# Single edits to a minibinder against an Acinetobacter LprI-like protein

The target was a lysozyme inhibitor LprI-like N-terminal domain-containing protein from Acinetobacter, possibly a single domain of it. Its site was mostly helical, with an adjoining loop, and mixed hydrophobic and aromatic side chains with charged ones, many of them acidic.

Target sequence: MTAINKLLVLGFCSLLLMNTTHADKVRCTNPNGTTFNEISTCLYEDYQYYDKQLNVVYKKKLSSLSSYKKNKLKQSELKWIKTRDRECNALVDELNYGKESHFAATECKTDMTKERIEFIKNYK

The binder was a 63-residue minibinder with two helices joined by a long loop.

Starting sequence: PTEAERGDYLYRMGRRLFRKRIARANGEDPLDVDADAELSPEEREEFLPYLEKFLANFLGYPQ

The two are predicted to dock like this:
């Protein structure tokens, strides 16, 4: 009638889920993976983190701007997105450098997005 | 590109990914790594097995 060893497991799992306390850190689901799919997913999760931050910062900034500045920032953001995607996608060269060149394109987009967040924060 | 240029490209990519992996394991931001820094002898001992696995998954190479 007595199953006594169930208590330790439940408390331990909740503590592990809260290990990501550093505000500036980016961690992927499988950081130690070495396969194409594992590395690709890890790099894409870095991108998703900063893209989500950019969207939050952008919407917040728009709400604080005059109609004139709001329109200018919207136009700037649309042009910037096209430039980011065009420049970073140009790094893809499967013929000469294999599928691995997609990693460079994803890293490029992430780096540019992190940089853009600071631009948006400082936009007046 | 020459075989040497392609080899250098893959080496540099592997090194950059290796540094990001280490940063993630240490709870650091993988975007703050110095992607172009040379590896110490100790880092190189860890990197070469990593690079071998990286290349085997992508050799993969078109032959």
């Amino acid at each position: 009638m007595t199953a006594i060893n169930k208590l330790l497991v439940l408390g331990f799992c909740s503590l592990l889920l809260m290990n990501t306390t550093h505000a500036d850190k980016v961690r992927c689901t499988n950081p130690n993976g070495t396969t194409f799919n594992e590395i690709s997913t890890c790099l894409y999760e870095d991108y998703q983190y900063y893209d989500k931050q950019l969207n939050v910062v952008y919407k917040k900034k728009l709400s604080s701007l005059s109609s004139y500045k709001k329109n200018k920032l919207k136009q700037s953001e649309l042009k910037w997105i096209k430039t980011r995607d065009r420049e970073c996608n140009a790094l893809v060269d499967e013929l000469n450098y294999g599928k691995e060149s997609h990693f460079a394109a994803t890293e490029c987009k992430t780096d540019m997005t992190k940089e853009r967040i600071e631009f948006i924060k400082n936009y007046k | 590109p020459t075989e040497a240029e392609r080899g250098d490209y893959l080496y540099r990519m592997g090194r950059r990914l290796f540094r990001k992996r280490i940063a993630r394991a240490n709870g650091e931001d993988p975007l703050d790594v110095d992607a172009d820094a040379e590896l110490s002898p100790e880092e190189r001992e860890e990197f070469l097995p990593y690079l071998e696995k990286f290349l085997a998954n992508f050799l993969g190479y078109p032959q």

All structures and binding outcomes here were predicted from computed target–binder complexes, and none was measured. Each variant carried one edit and was compared with the parent sequence, meaning the best design up to that point.

1. L31I changed a binder loop leucine that lay against target D46, Y50, T110 and K114. The modelled interaction stayed about the same, and the edit was not kept. Isoleucine exchanged the contact with target D46 for one with D111 and held the others, apparently an even trade.

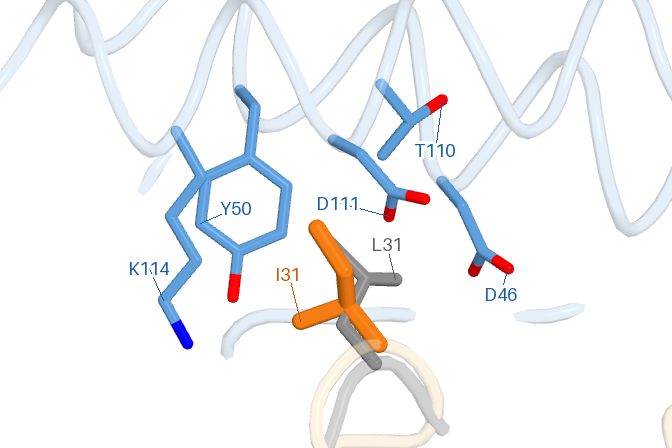
L31I with target D46, Y50, T110, D111 and K114, showing the old side chain in gray, the new one in orange and target residues in blue. These views use one predicted model apiece and draw its polar contacts as dashes; some don't hold up in repeat predictions, and the text doesn't count them.

2. L31V shortened the same leucine, which touched target D46, Y50, T110 and K114. The modelled interaction got stronger, and this variant became the parent sequence. Valine touched only target Y50 and T110. Elsewhere, binder K20 and D29 gained packing against target L43 and Y50, respectively, while binder R24 left target C42. A smaller side chain may have let its neighbours settle closer.

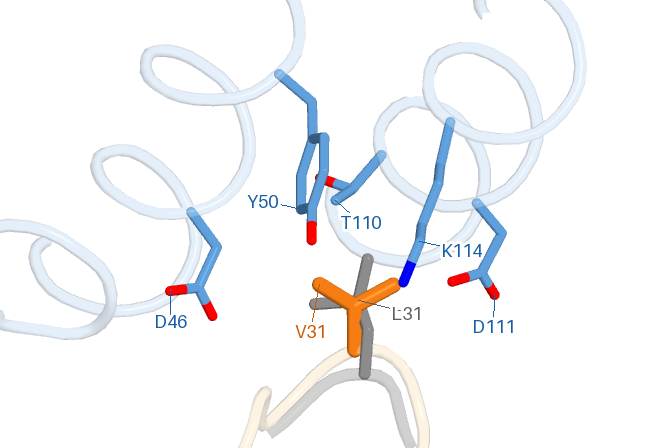
L31V with target D46, Y50, T110, D111 and K114.

3. R24N replaced an arginine in the binder's first helix that rested on target C28 and formed a salt bridge with target D46. The modelled interaction became far weaker, so arginine stayed. The variant could not be placed reliably on the target. Asparagine, short and neutral, probably lacked both the reach and the charge to pair with the aspartate.

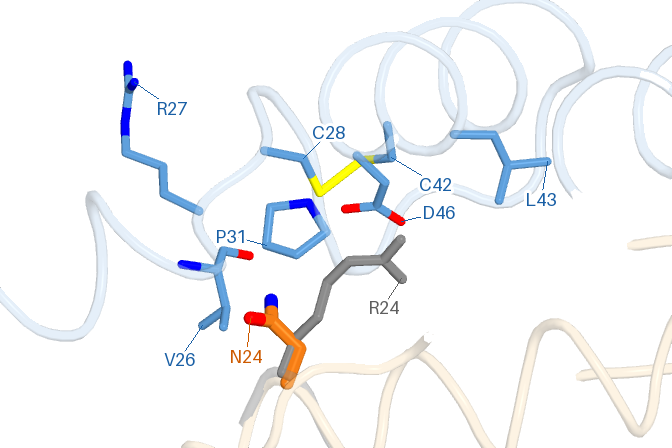
R24N overlaid on the parent's pose, near target C28, P31, C42 and D46.

4. D32N removed the charge from a binder loop aspartate that was paired with target K114. There was little change in the modelled interaction, and the parent sequence stood. The asparagine lay against target D111 instead, and binder V31 picked up target D46. The salt bridge seemed dispensable, or else the new contacts made up for it.

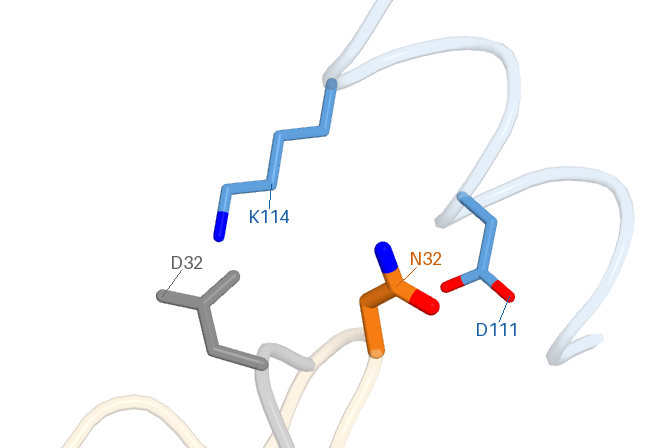
D32N beside target D111 and K114.

5. K20N altered a first-helix lysine that lay along target L43 and E107, forming a salt bridge with the latter. A much weaker modelled interaction followed, and the edit was dropped. No dependable pose emerged. Lysine offers a hydrocarbon stem for packing and a positive tip for an acidic partner, and asparagine probably replaced neither.

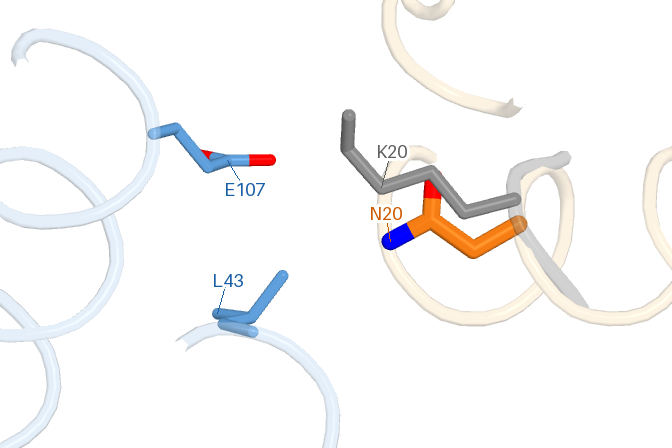
K20N overlaid on the parent's pose, with target L43 and E107.

6. N26H changed an asparagine at the end of the binder's first helix that had no consistent contact with the target. The modelled interaction held level, and the edit was not adopted. Histidine found no regular partner either, suggesting that this side chain sat outside the interface.

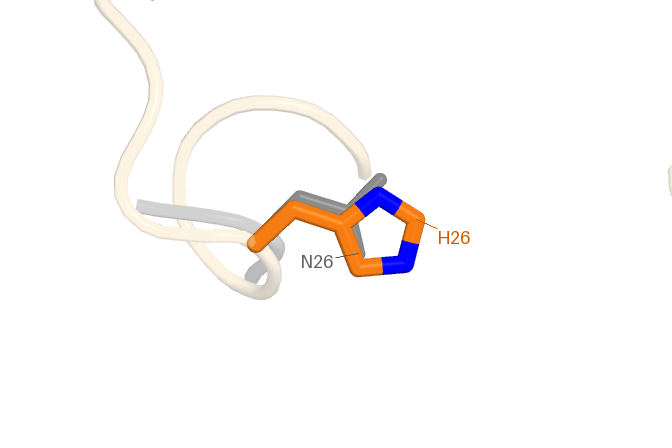
N26H, with no target residue near enough to draw.

7. P62Q replaced a proline in the binder's C-terminal tail that made no lasting target contact. This left the modelled interaction essentially unchanged, and proline remained. Glutamine also stayed free of the target. Binder Y9 gained a contact with target S101, without evident benefit.

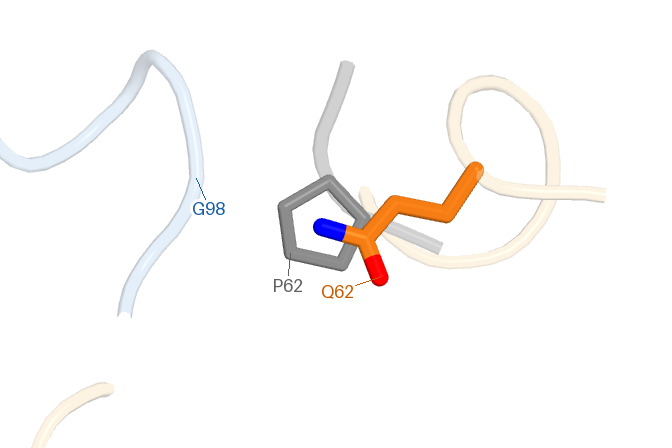
P62Q near target G98, with the parent overlaid on the variant's pose.

8. G27T added a side chain to a binder loop glycine that made a backbone hydrogen bond with target H22. The modelled interaction weakened sharply, and glycine was retained. The binder shifted, with threonine against target K25. Binder L17 lost its contact with target F103, and binder K20 its packing on target L43 and E107. The turn out of the first helix may have needed a backbone shape that comes easily to glycine but poorly to a β-branched residue.

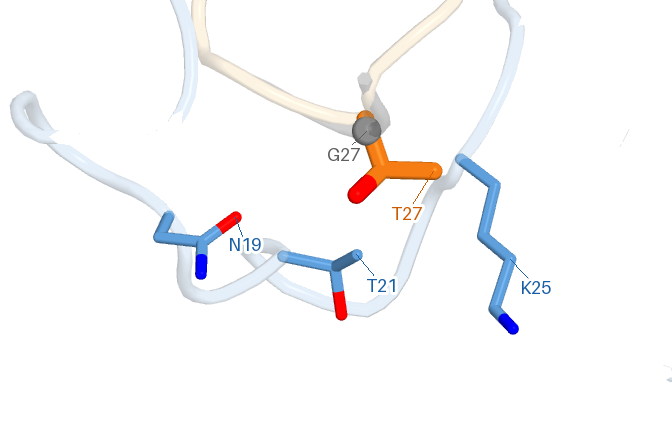
G27T with target N19, T21 and K25, the parent overlaid on the variant's pose.

9. P62E put a negative charge in place of the tail proline, which had no regular target partner. The modelled interaction was about as strong as before, and the parent sequence stood. Glutamate made no stable contact. Binder F54 gained target E100, and binder F58 traded target F36 for Y97 and G98. Binder L10 left target E100, and binder N57 lost a hydrogen bond to target T34. These changes may have cancelled out.

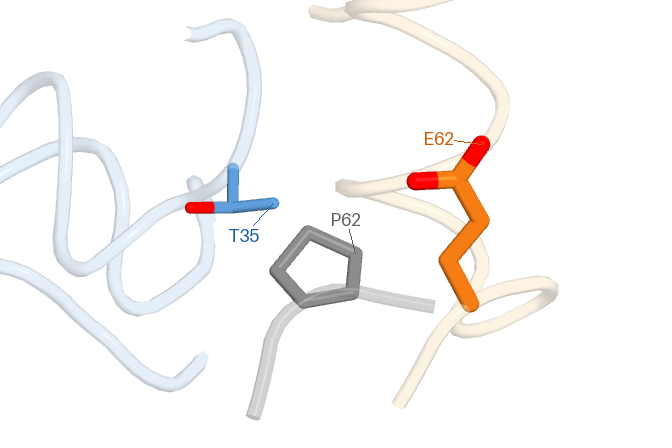
P62E near target T35, with the parent overlaid on the variant's pose.

10. M13F exchanged a first-helix methionine that nestled against target E100 and F103. The modelled interaction got weaker, and the edit was discarded. Phenylalanine touched the same residues, while binder L17 lost target F103. A rigid ring may have fitted less well than flexible methionine, though the contacts alone did not establish the cause.

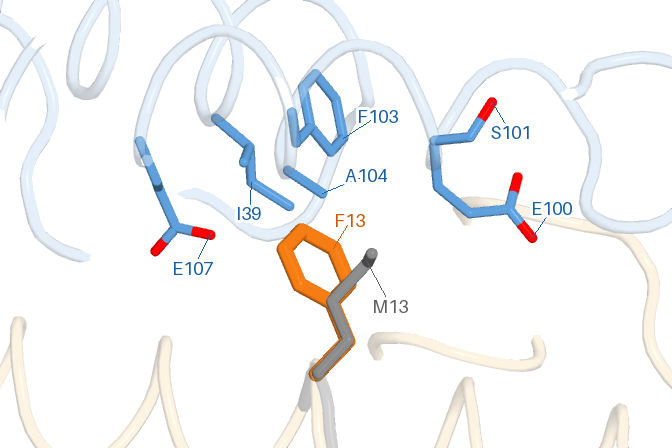
M13F among target I39, E100, F103, A104 and E107.

11. R24S put a small hydroxyl side chain in place of the arginine that touched target C28 and paired with target D46. The result was a far weaker modelled interaction, and the parent sequence was kept. No trustworthy pose was found. As with asparagine, polarity alone seemed a poor substitute for a long, positive side chain.

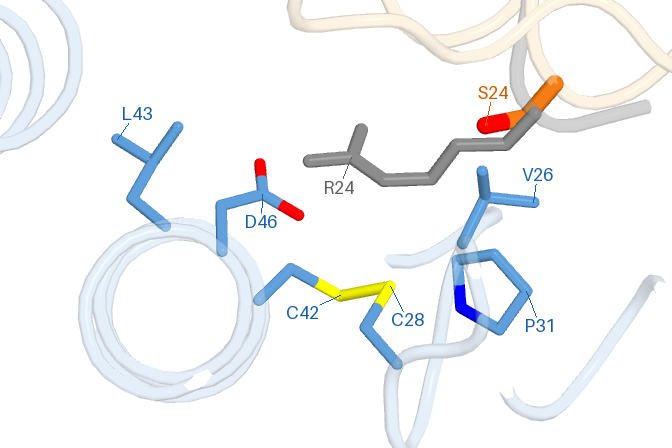
R24S overlaid on the parent's pose, near target C28, P31, C42 and D46.

12. R24M swapped the same arginine, with its contacts to target C28 and D46, for a long neutral residue. The modelled interaction again became much weaker, and the edit was dropped. In a shifted pose, methionine only grazed target K25. Binder L17 came off target F103, and binder K20 lost its packing against target L43 and E107. Length and flexibility without charge appeared insufficient.

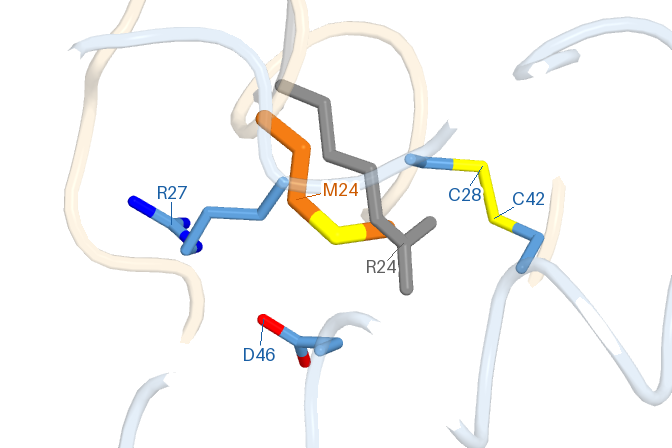
R24M with target R27, C28, C42 and D46, the parent overlaid on the variant's pose.

13. R24F introduced an aromatic ring where arginine had met target C28 and D46. This weakened the modelled interaction greatly, so arginine remained. The binder moved, and phenylalanine lay against target R27. Binder K20 left target L43, while binder D29 and V31 lost their packing against target Y50. Bulk apparently could not stand in for the salt bridge.

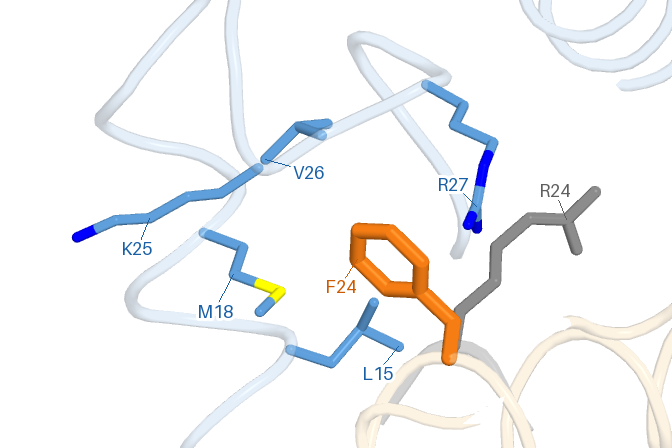
R24F with target K25, V26 and R27, the parent overlaid on the variant's pose.

14. Y50F removed the hydroxyl from the binder's own Y50, a second-helix residue resting on target T34. The modelled interaction hardly changed, and the edit was not carried forward. The ring still met target T34, suggesting that the hydroxyl mattered little. Binder L10 and F58 lost target E100 and F36, respectively, and binder N57 lost a hydrogen bond to target T34, all at no clear cost.

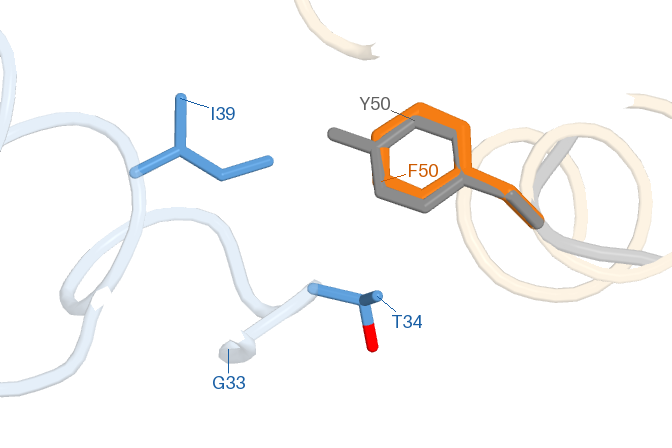
Binder Y50F beside target G33, T34 and I39.

15. G7L replaced a glycine in the binder's first helix that had no consistent target contact. The modelled interaction grew stronger, and the variant became the parent sequence, now carrying G7L and L31V. Leucine had no regular partner either, but neighbouring binder R6 gained a salt bridge with target E100 and a hydrogen bond to the backbone of target Y97. Leucine favors helices far more than glycine does and may have steadied this segment. Binder L17 lost target F103 here too, so that loss alone was unlikely to explain the M13F result.

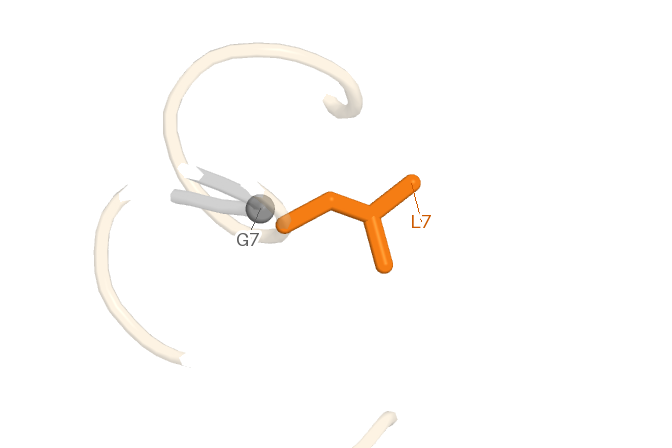
G7L, with no target residue near enough to draw.

16. K20E reversed the charge of the lysine that touched target L43 and paired with target E107. The modelled interaction came out far weaker, and lysine was kept. The complex had no reliable pose. Glutamate would probably be repelled by target E107, although the similar result with neutral asparagine suggested that losing lysine was damaging enough.

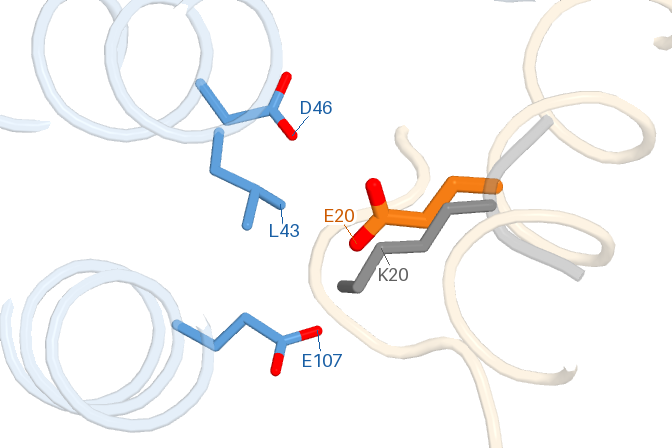
K20E overlaid on the parent's pose, with target L43, D46 and E107.

17. R24L placed a branched hydrophobic residue where arginine contacted target C28 and D46. A large weakening of the modelled interaction followed, and the edit was set aside. The binder's placement was uncertain. Every replacement tried here, whether polar, aliphatic or aromatic, had removed the positive charge, pointing to the salt bridge with target D46 as the likely common loss.

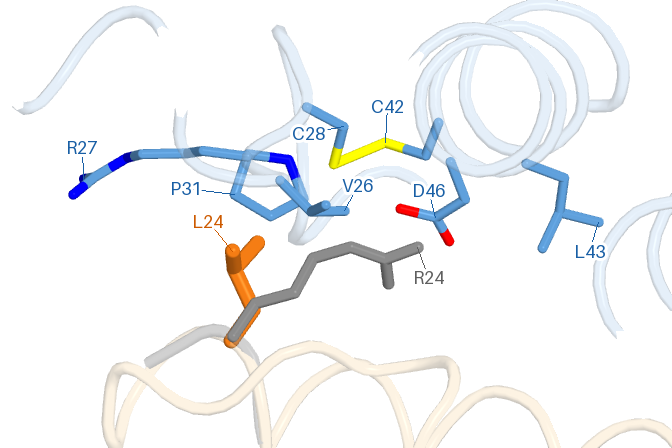
R24L overlaid on the parent's pose, near target C28, P31, C42 and D46.

18. R21A trimmed a first-helix arginine that lay against target N32 and hydrogen-bonded to it. The modelled interaction strengthened, and the edit joined G7L and L31V in the parent sequence. Alanine only brushed target P31 and N32. Binder R24 moved its packing from target C28 to P31, and binder F54 gained target T34. A small, helix-favoring residue may have left more room for this target loop, outweighing the lost hydrogen bond.

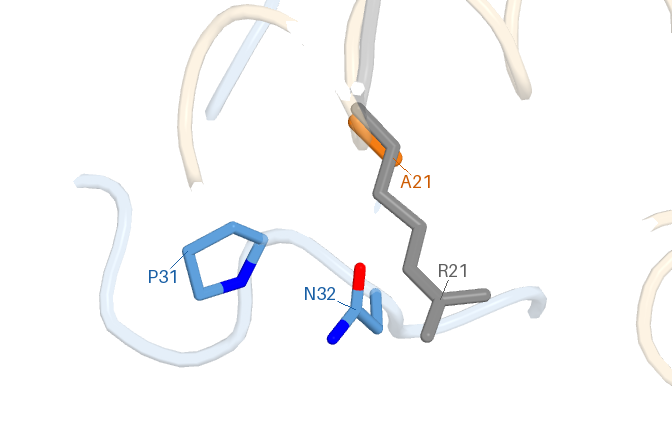
R21A beside target P31 and N32.

19. P30L changed a binder loop proline that made only glancing contact with target D46. The modelled interaction became weaker, and proline stayed. Leucine lay against target D46 and Y50 and made backbone hydrogen bonds with target Y50 and K114, while binder R24 regained target C28. However, binder D29 lost its hydrogen bond to target Y50 and its salt bridge with target K114, and binder K20 left target L43. Proline may have held the loop in a shape that presented D29 to its partners.

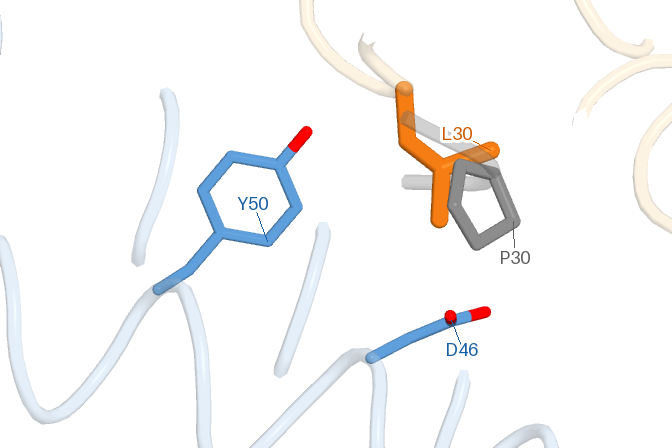
P30L with target D46 and Y50, the parent overlaid on the variant's pose.

The best design was variant 18, which combined G7L, R21A and L31V. Its modelled interaction was far stronger than that of the starting sequence, and its interface was predicted with confidence.

Final sequence: PTEAERLDYLYRMGRRLFRKAIARANGEDPVDVDADAELSPEEREEFLPYLEKFLANFLGYPQ

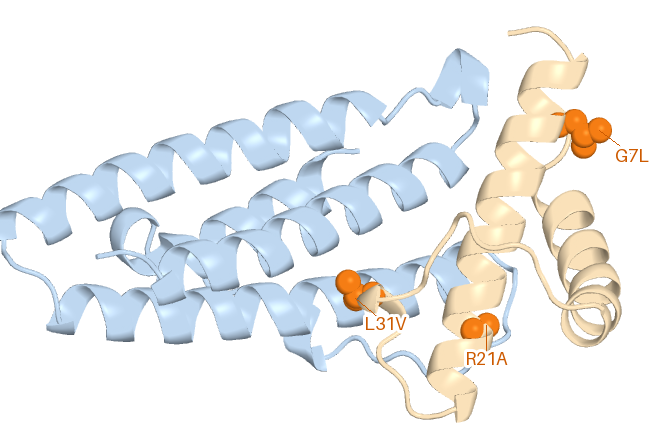
The whole final complex, with the target in pale blue, the binder in pale orange and side chains that differ from the start as orange spheres.

The predictions favored long, positive side chains facing the target's acids, above all binder R24 against target D46 and binder K20 against target E107. Binder R16 also paired with target E107 but was never edited. Alongside these lay a hydrophobic surface, with binder M13 on target E100 and F103, binder L17 on target I39 and L43, and binder F54 and F58 around target I39. Of that group, only position 13 was varied, and methionine was preferred to phenylalanine. In the binder's loop, the models favored a compact valine at 31 against target Y50 and T110, along with G27 and P30, which probably helped position D29 toward target Y50 and K114.

Binder positions with little direct contact also mattered: the predictions preferred leucine to glycine at 7 and alanine to arginine at 21. They were indifferent to the edits tried at binder positions 26, 32, 50 and 62. The changes they argued against were removing the positive charge at 20 or 24, placing phenylalanine at 13, and replacing the loop's glycine with threonine or its P30 with leucine, even where the new residue made contacts of its own.